# Tuning a minibinder against a Halobacteriales protein

The target is a sucrose-phosphatase C-terminal domain-containing protein from Halobacteriales.

Target sequence: MPLRLALDGWDMVTPSACRAEINALHEFFVAWFDGSVPRRKLSRLERALAPEFEMVTTEGERVDHAALVDGLAESYGRTEGESFDIEVRDVEALGLFEDHAVVRYEEWQRRGEEDTGRVSMALFRGDADAPEGVVWVTLQETALEG

Starting binder: MKRRRRFSKRFQKKLERFLKKRSYFIEKIEEEFGRRSGGSSKERRRLRELLEKAFEEQYELLVKQLEKEEQ

Computed backbone of the complex, before any changes:
Amino acid sequence: MPLRLALDGWDMVTPSACRAEINALHEFFVAWFDGSVPRRKLSRLERALAPEFEMVTTEGERVDHAALVDGLAESYGRTEGESFDIEVRDVEALGLFEDHAVVRYEEWQRRGEEDTGRVSMALFRGDADAPEGVVWVTLQETALEG
Amino acid sequence: MKRRRRFSKRFQKKLERFLKKRSYFIEKIEEEFGRRSGGSSKERRRLRELLEKAFEEQYELLVKQLEKEEQ
Repeated sequence: MPLRLALDGWDMVTPSACRAEINALHEFFVAWFDGSVPRRKLSRLERALAPEFEMVTTEGERVDHAALVDGLAESYGRTEGESFDIEVRDVEALGLFEDHAVVRYEEWQRRGEEDTGRVSMALFRGDADAPEGVVWVTLQETALEG
Repeated sequence: MKRRRRFSKRFQKKLERFLKKRSYFIEKIEEEFGRRSGGSSKERRRLRELLEKAFEEQYELLVKQLEKEEQ
């Protein structure tokens, strides 16, 4: 039996947890835009974000925690009755240090017959209270033209 | 980084935007690392090297895409 002593209280980060969070959040986004989950589940995003979260969009806009949550709240049901999907591809943990991970992945959105893609780089921090055990600290997206 | 290539103004703007986003991302990570670790020089150098390598790889992908589209 391996030694498993008093390990609670460590905010561990693993590539697997980051991959699970990336996949789960994007599945949540698809359901959110489709109107398939209750509006109170906005908390899924809120629980996944570090308080200091900030991202830079494909257009170069800085969006912080509050702005992202408000934007998602305003987008509920936007694709209801439409063909819309998000495919996450090529999730790769580029490095782990202390309780953080830098992860690169692709996000491909299909809306009708139009595909759009982006390559994203994210910084995660371990957080046992988060839905998948990690929180998004920062994110940068670069558009790929389809 | 070898030879400069002719890209449309649209794609040149995309490259410039990428470089600005890289700078912002690195700055944000360094702020978070300084907040939590207190600024170990060795850990900062390792973080910087990791980020620089990762962004160089993204840059190469972006350039390949732009070259394909200009063709």

None of these binders has been made or assayed, so every structure and binding effect is a prediction.

## Positions along the two binder helices

The first candidate carries E32D, in helix 1, and is inferior by the score. Aspartate keeps the charge on a shorter side chain, but neither design docks reliably, so contacts cannot explain the drop. The starting binder remains the template, the best design so far and the one being mutated.

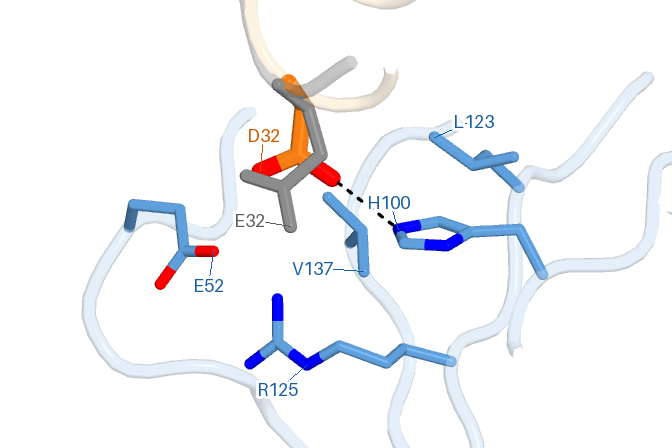
E32D, with the old side chain in gray, the new one in orange and target residues, including H100 and R125, in blue. These views use one predicted model apiece and draw its polar contacts as dashes; the discussion ignores those that don't recur across predictions.

Combining E32K and R36H in helix 1 with L51P in helix 2 weakens the modelled interaction. The pose is still uncertain. Proline may disrupt its helix, though the charge changes could also be responsible.

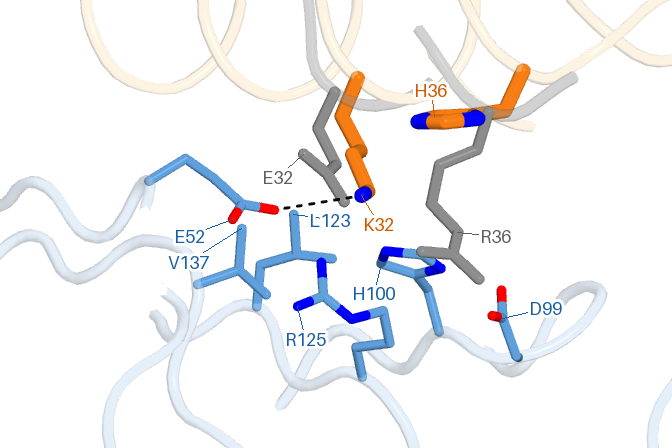
E32K and R36H, with target E52, D99, H100 and R125.

R36I alone leaves the score about level, and the template stays. Even without a dependable pose, this suggests that the positive charge is dispensable.

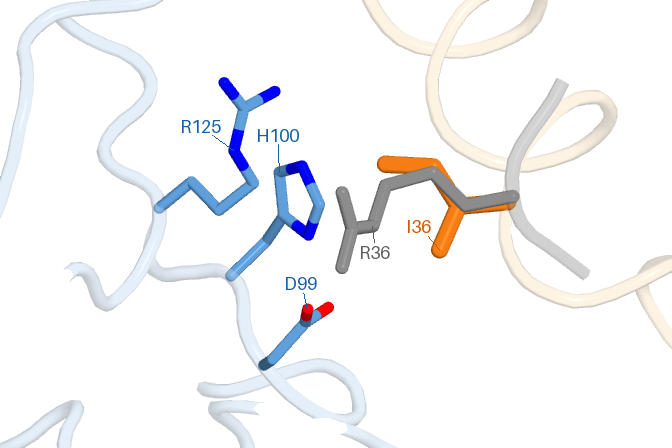
R36I beside target D99, H100 and R125.

With F25L and S37V in helix 1 and L50F in helix 2, the candidate is inferior by the score. One aromatic ring goes, another arrives and a hydroxyl is lost, but there is no trustworthy complex to interpret.

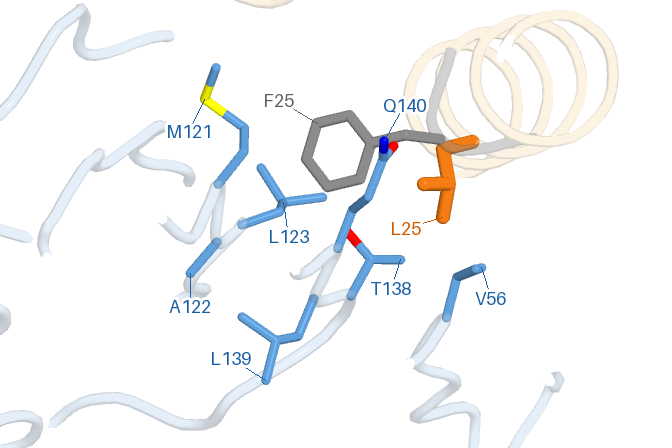
F25L among target M121, T138 and Q140.

F55V, in helix 2, makes the modelled interaction weaker. Valine offers less nonpolar surface and suits helices less well; with the docking unresolved, either explanation is conjecture.

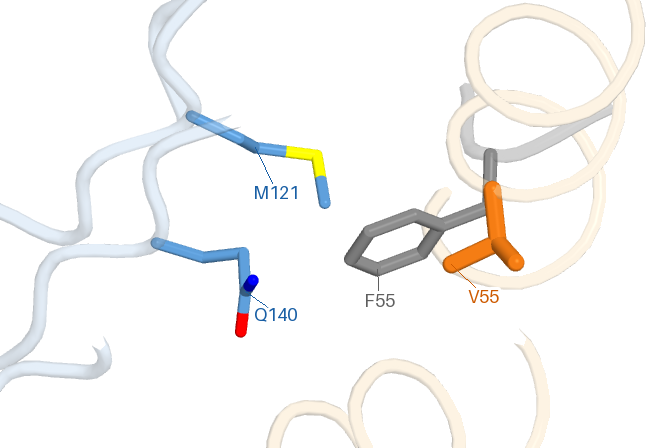
F55V with target M121 and Q140.

Next door, A54R is inferior by the score. A long, charged side chain may be hard to accommodate in place of a methyl group, although no reliable pose confirms this.

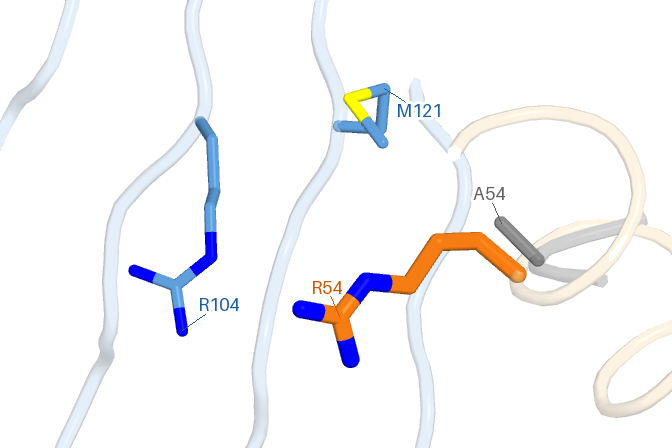
A54R near target R104 and M121, with the old binder superposed on the new pose.

When I29R in helix 1 joins F55L and E69H in helix 2, the modelled interaction gets weaker. Positions 29 and 55 both give up some nonpolar character, but the placement is too doubtful to locate the cost.

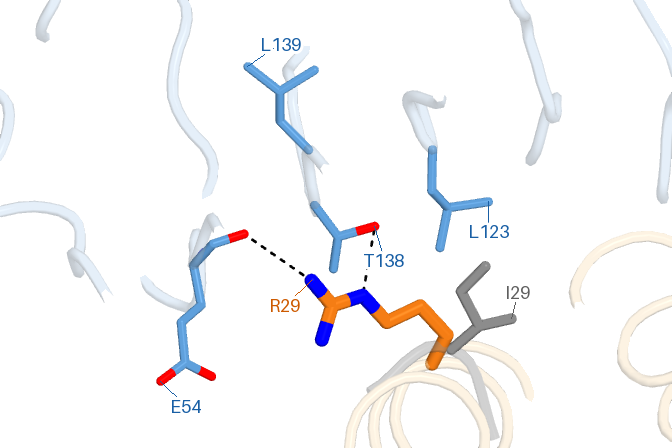
I29R with target E54, L123 and T138.

The next candidate pairs E32T in helix 1 with A54F and L62M in helix 2, and is inferior by the score. It removes an acid, adds bulk and introduces a more flexible side chain, again without interpretable contacts.

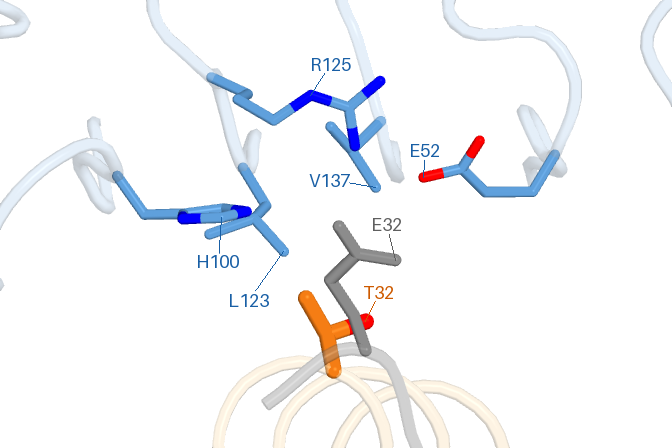
E32T beside target H100, L123 and R125.

R10K, early in helix 1, makes little difference to the score and is not kept. The lysine preserves the charge and has no persistent contact with the target.

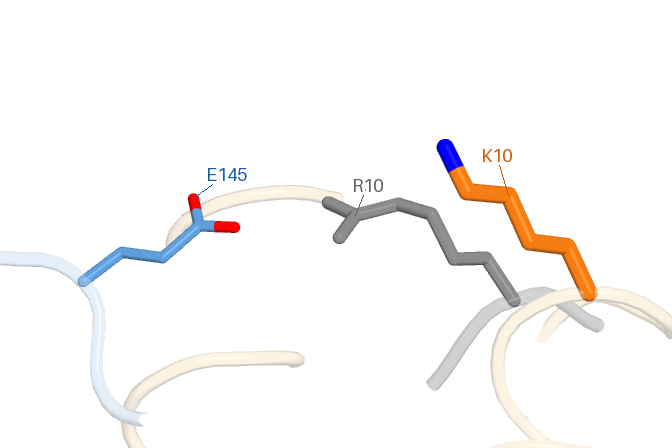
R10K with target E145.

## The middle of helix 1

Y24W is superior by the score and becomes the template. The binder now has a credible pose, with W24 lying against target E54, M55, V56, R62 and T138, all in strands. The larger indole probably covers this patch better than tyrosine, including the aliphatic stems of the charged residues, although there is no reliable tyrosine pose for comparison.

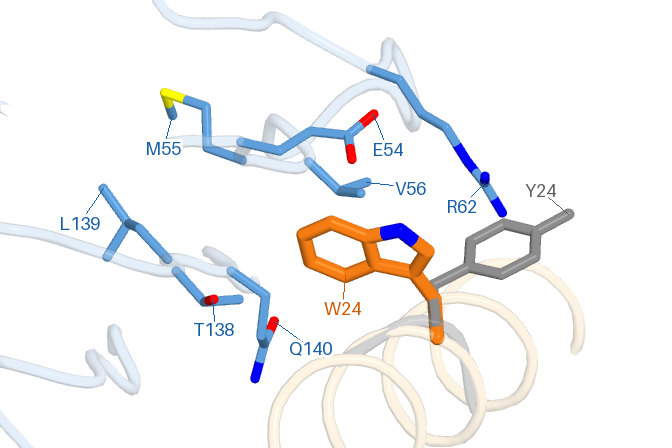
Y24W among target E54, M55, V56, R62 and T138.

## Around target F97 and H100

On this template, R36L leaves the modelled interaction essentially unchanged and is set aside. Leucine still touches target H100, giving up a salt bridge to target D99 but also removing a positive charge near target R125. Those effects may cancel, consistent with R36I. Elsewhere, binder E57 loses its salt bridge to target R104, while binder K21, K28 and L62 gain packing.

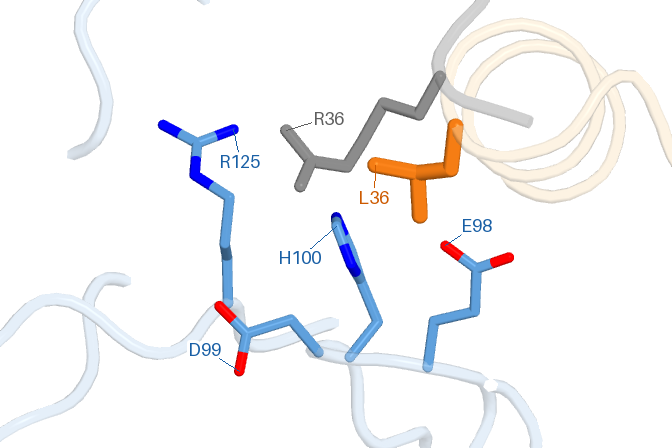
R36L near target D99, H100 and R125.

The score also holds roughly steady with F33T, so the template keeps F33. Its ring rests on target F97, whereas threonine meets target H100. Neighbouring binder E32 exchanges a hydrogen bond to H100 for contact with target V137. This part of helix 1 seems to tolerate alternative arrangements.

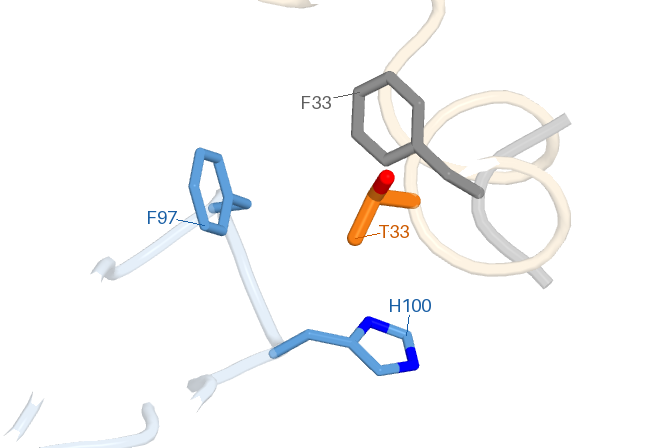
F33T with target F97 and H100.

## Across the target's strands

Together, K21P, E32K and R46K weaken the modelled interaction. Binder P21 still touches target V56 but loses the lysine's hydrogen bonds to the backbone of target T57 and E141, and it may distort helix 1. Binder K32 gains a salt bridge to target E52, yet loses the hydrogen bond to target H100 and faces its former partner, target R125, with a like charge. In helix 2, K46 loses a glancing contact with target F97. Any of these could contribute.

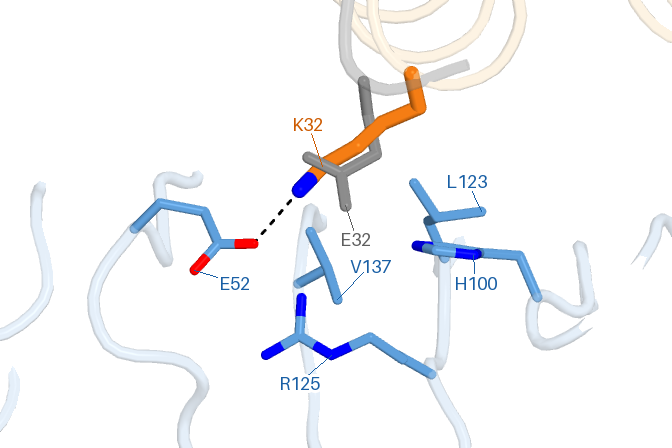
E32K among target E52, H100 and R125.

A candidate with F18T, K21H and Q58N is inferior by the score. The smaller T18 and N58 keep their respective target partners, T142 and V119. Binder H21 lies against target V56 and G60 but lacks the lysine's backbone hydrogen bonds. That loss may matter, as may binder R17 and Q65 leaving target loop residues E59 and L144.

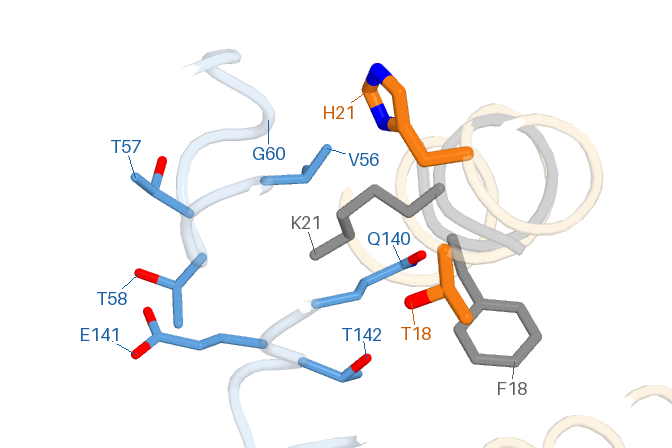
K21H and F18T, with target V56, T57, G60 and T142.

With K14F, R36N and L47F, the modelled interaction gets far weaker, and the pose becomes unreliable. In the template, K14 has no lasting target contact, R36 pairs with target D99, and L47 sits against target F97. Since position 36 tolerates other replacements, crowding at 47 is a plausible suspect, but this combination cannot establish it.

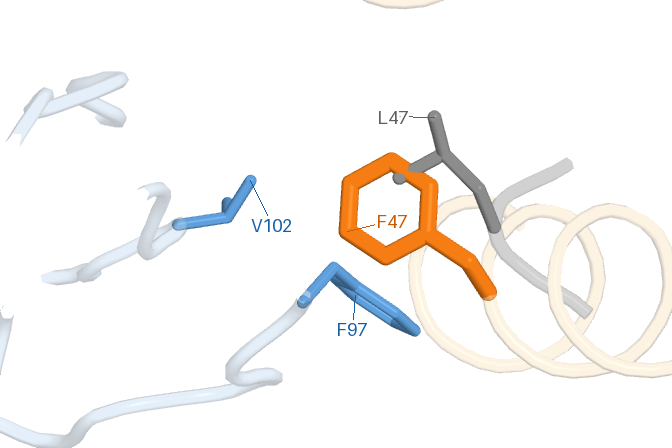
L47F beside target F97 and V102.

W24M is inferior by the score. Methionine still reaches target V56 and R62, but not E54, M55 or T138. Binder K28 also loses its salt bridge to target E54, while picking up contacts with target E52 and T138. Taken with Y24W, this suggests that the site rewards the breadth of an indole over a smaller ring or a flexible chain.

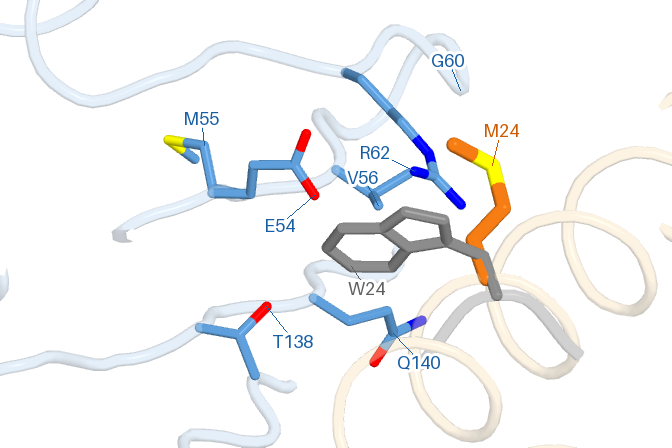
W24M with target E54, M55, V56, R62 and T138.

E32L produces no appreciable change in the modelled interaction and is not adopted. Leucine only grazes target L123, losing the glutamate's hydrogen bond to target H100 and salt bridge to target R125. However, it also removes a negative charge near target E52. Repulsion and the cost of shedding water may largely offset the glutamate's polar bonds.

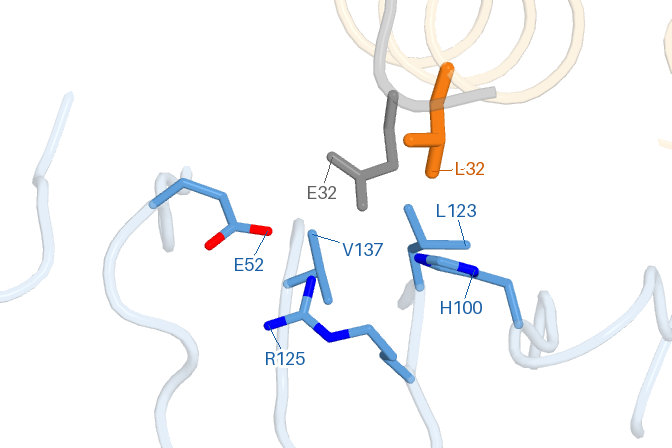
E32L near target E52, H100, L123 and R125.

The modelled interaction gets stronger with K21N, which joins W24 in the template. Asparagine keeps the contact with target V56 and the hydrogen bond to the backbone of target T57, trading the bond to target E141 for packing against target Q140. On helix 2, A54 gains a backbone hydrogen bond with target R104 and Q58 a hydrogen bond to target T142, although binder L51 leaves target V102. A compact amide may let both helices settle more favorably while preserving the T57 bond that proline and histidine lack.

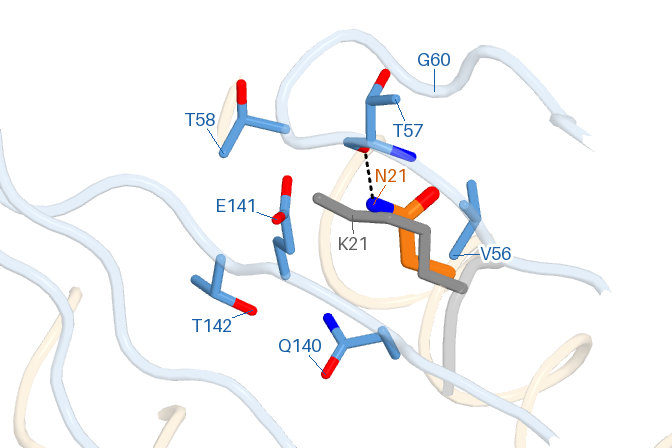
K21N among target V56, T57, Q140 and E141.

I29V in helix 1, with A54G and Q65R in helix 2, is far superior by the score, and all three enter the template. Binder V29 retains target L123 and adds T138. Binder G54 loses the bond to target R104 and only brushes target L94 and M121. Binder R65 gives up the glutamine's contacts with target E145 to lie against target W108 and L144. Smaller residues may allow a closer fit, and arginine's flat, cationic head suits an aromatic neighbour, but no mutation can be credited separately.

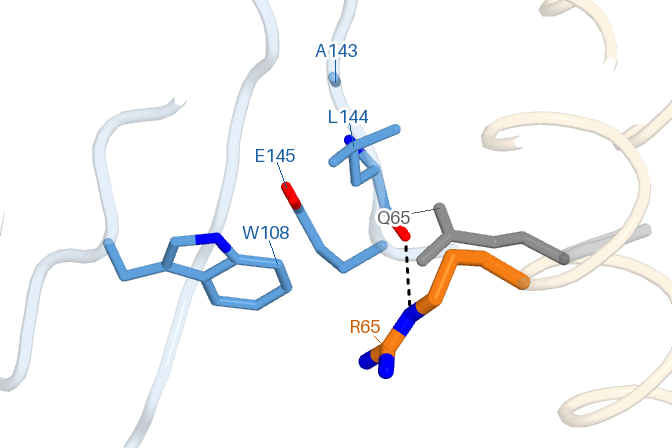
Q65R with target W108, L144 and E145.

## The whole interface

The best design overall carries K21N, Y24W, I29V, A54G and Q65R. It is far superior to the start by the score, and its interface is predicted with confidence.

Final binder: MKRRRRFSKRFQKKLERFLKNRSWFIEKVEEEFGRRSGGSSKERRRLRELLEKGFEEQYELLVKRLEKEEQ

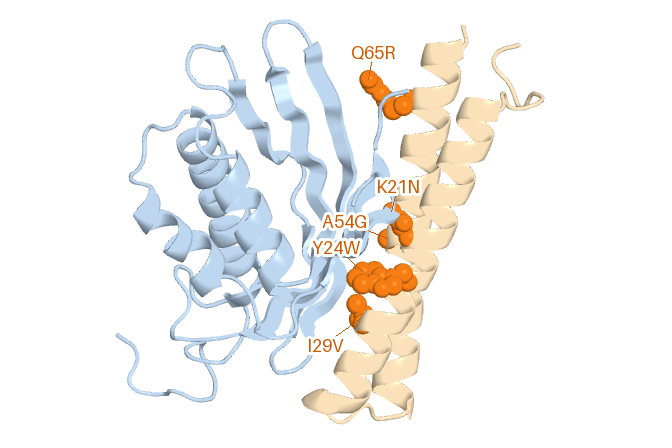
The final complex, with the target in pale blue, the binder in pale orange and side chains that differ from the start as orange spheres.

The predictions favor two helices covering the target's strands with nonpolar side chains, supported by polar bonds. The clearest preferences are tryptophan at binder position 24, spanning the patch around target V56, and a compact amide at 21 that bonds to the backbone of target T57. Valine at 29, glycine at 54 and arginine at 65 are favored as a set.

In the final model, binder F25 and F55 cover target M121 and Q140, while binder L47, L50 and L51 occupy the patch around target F97 and V102. Binder K28 pairs with target E54, and binder Q58 hydrogen-bonds to target Q140 and T142. Of these binder positions, only 55 is probed alone, and phenylalanine is preferred to valine.

There is more latitude near target H100, where the binder tolerates leucine at 32, threonine at 33 or an aliphatic residue at 36. The predictions argue against methionine at 24, aspartate at 32 and arginine at 54, the latter two judged only on the starting binder. Prolines within the helices and extra bulk at 47 also look unfavorable, though that evidence comes only from combined mutations.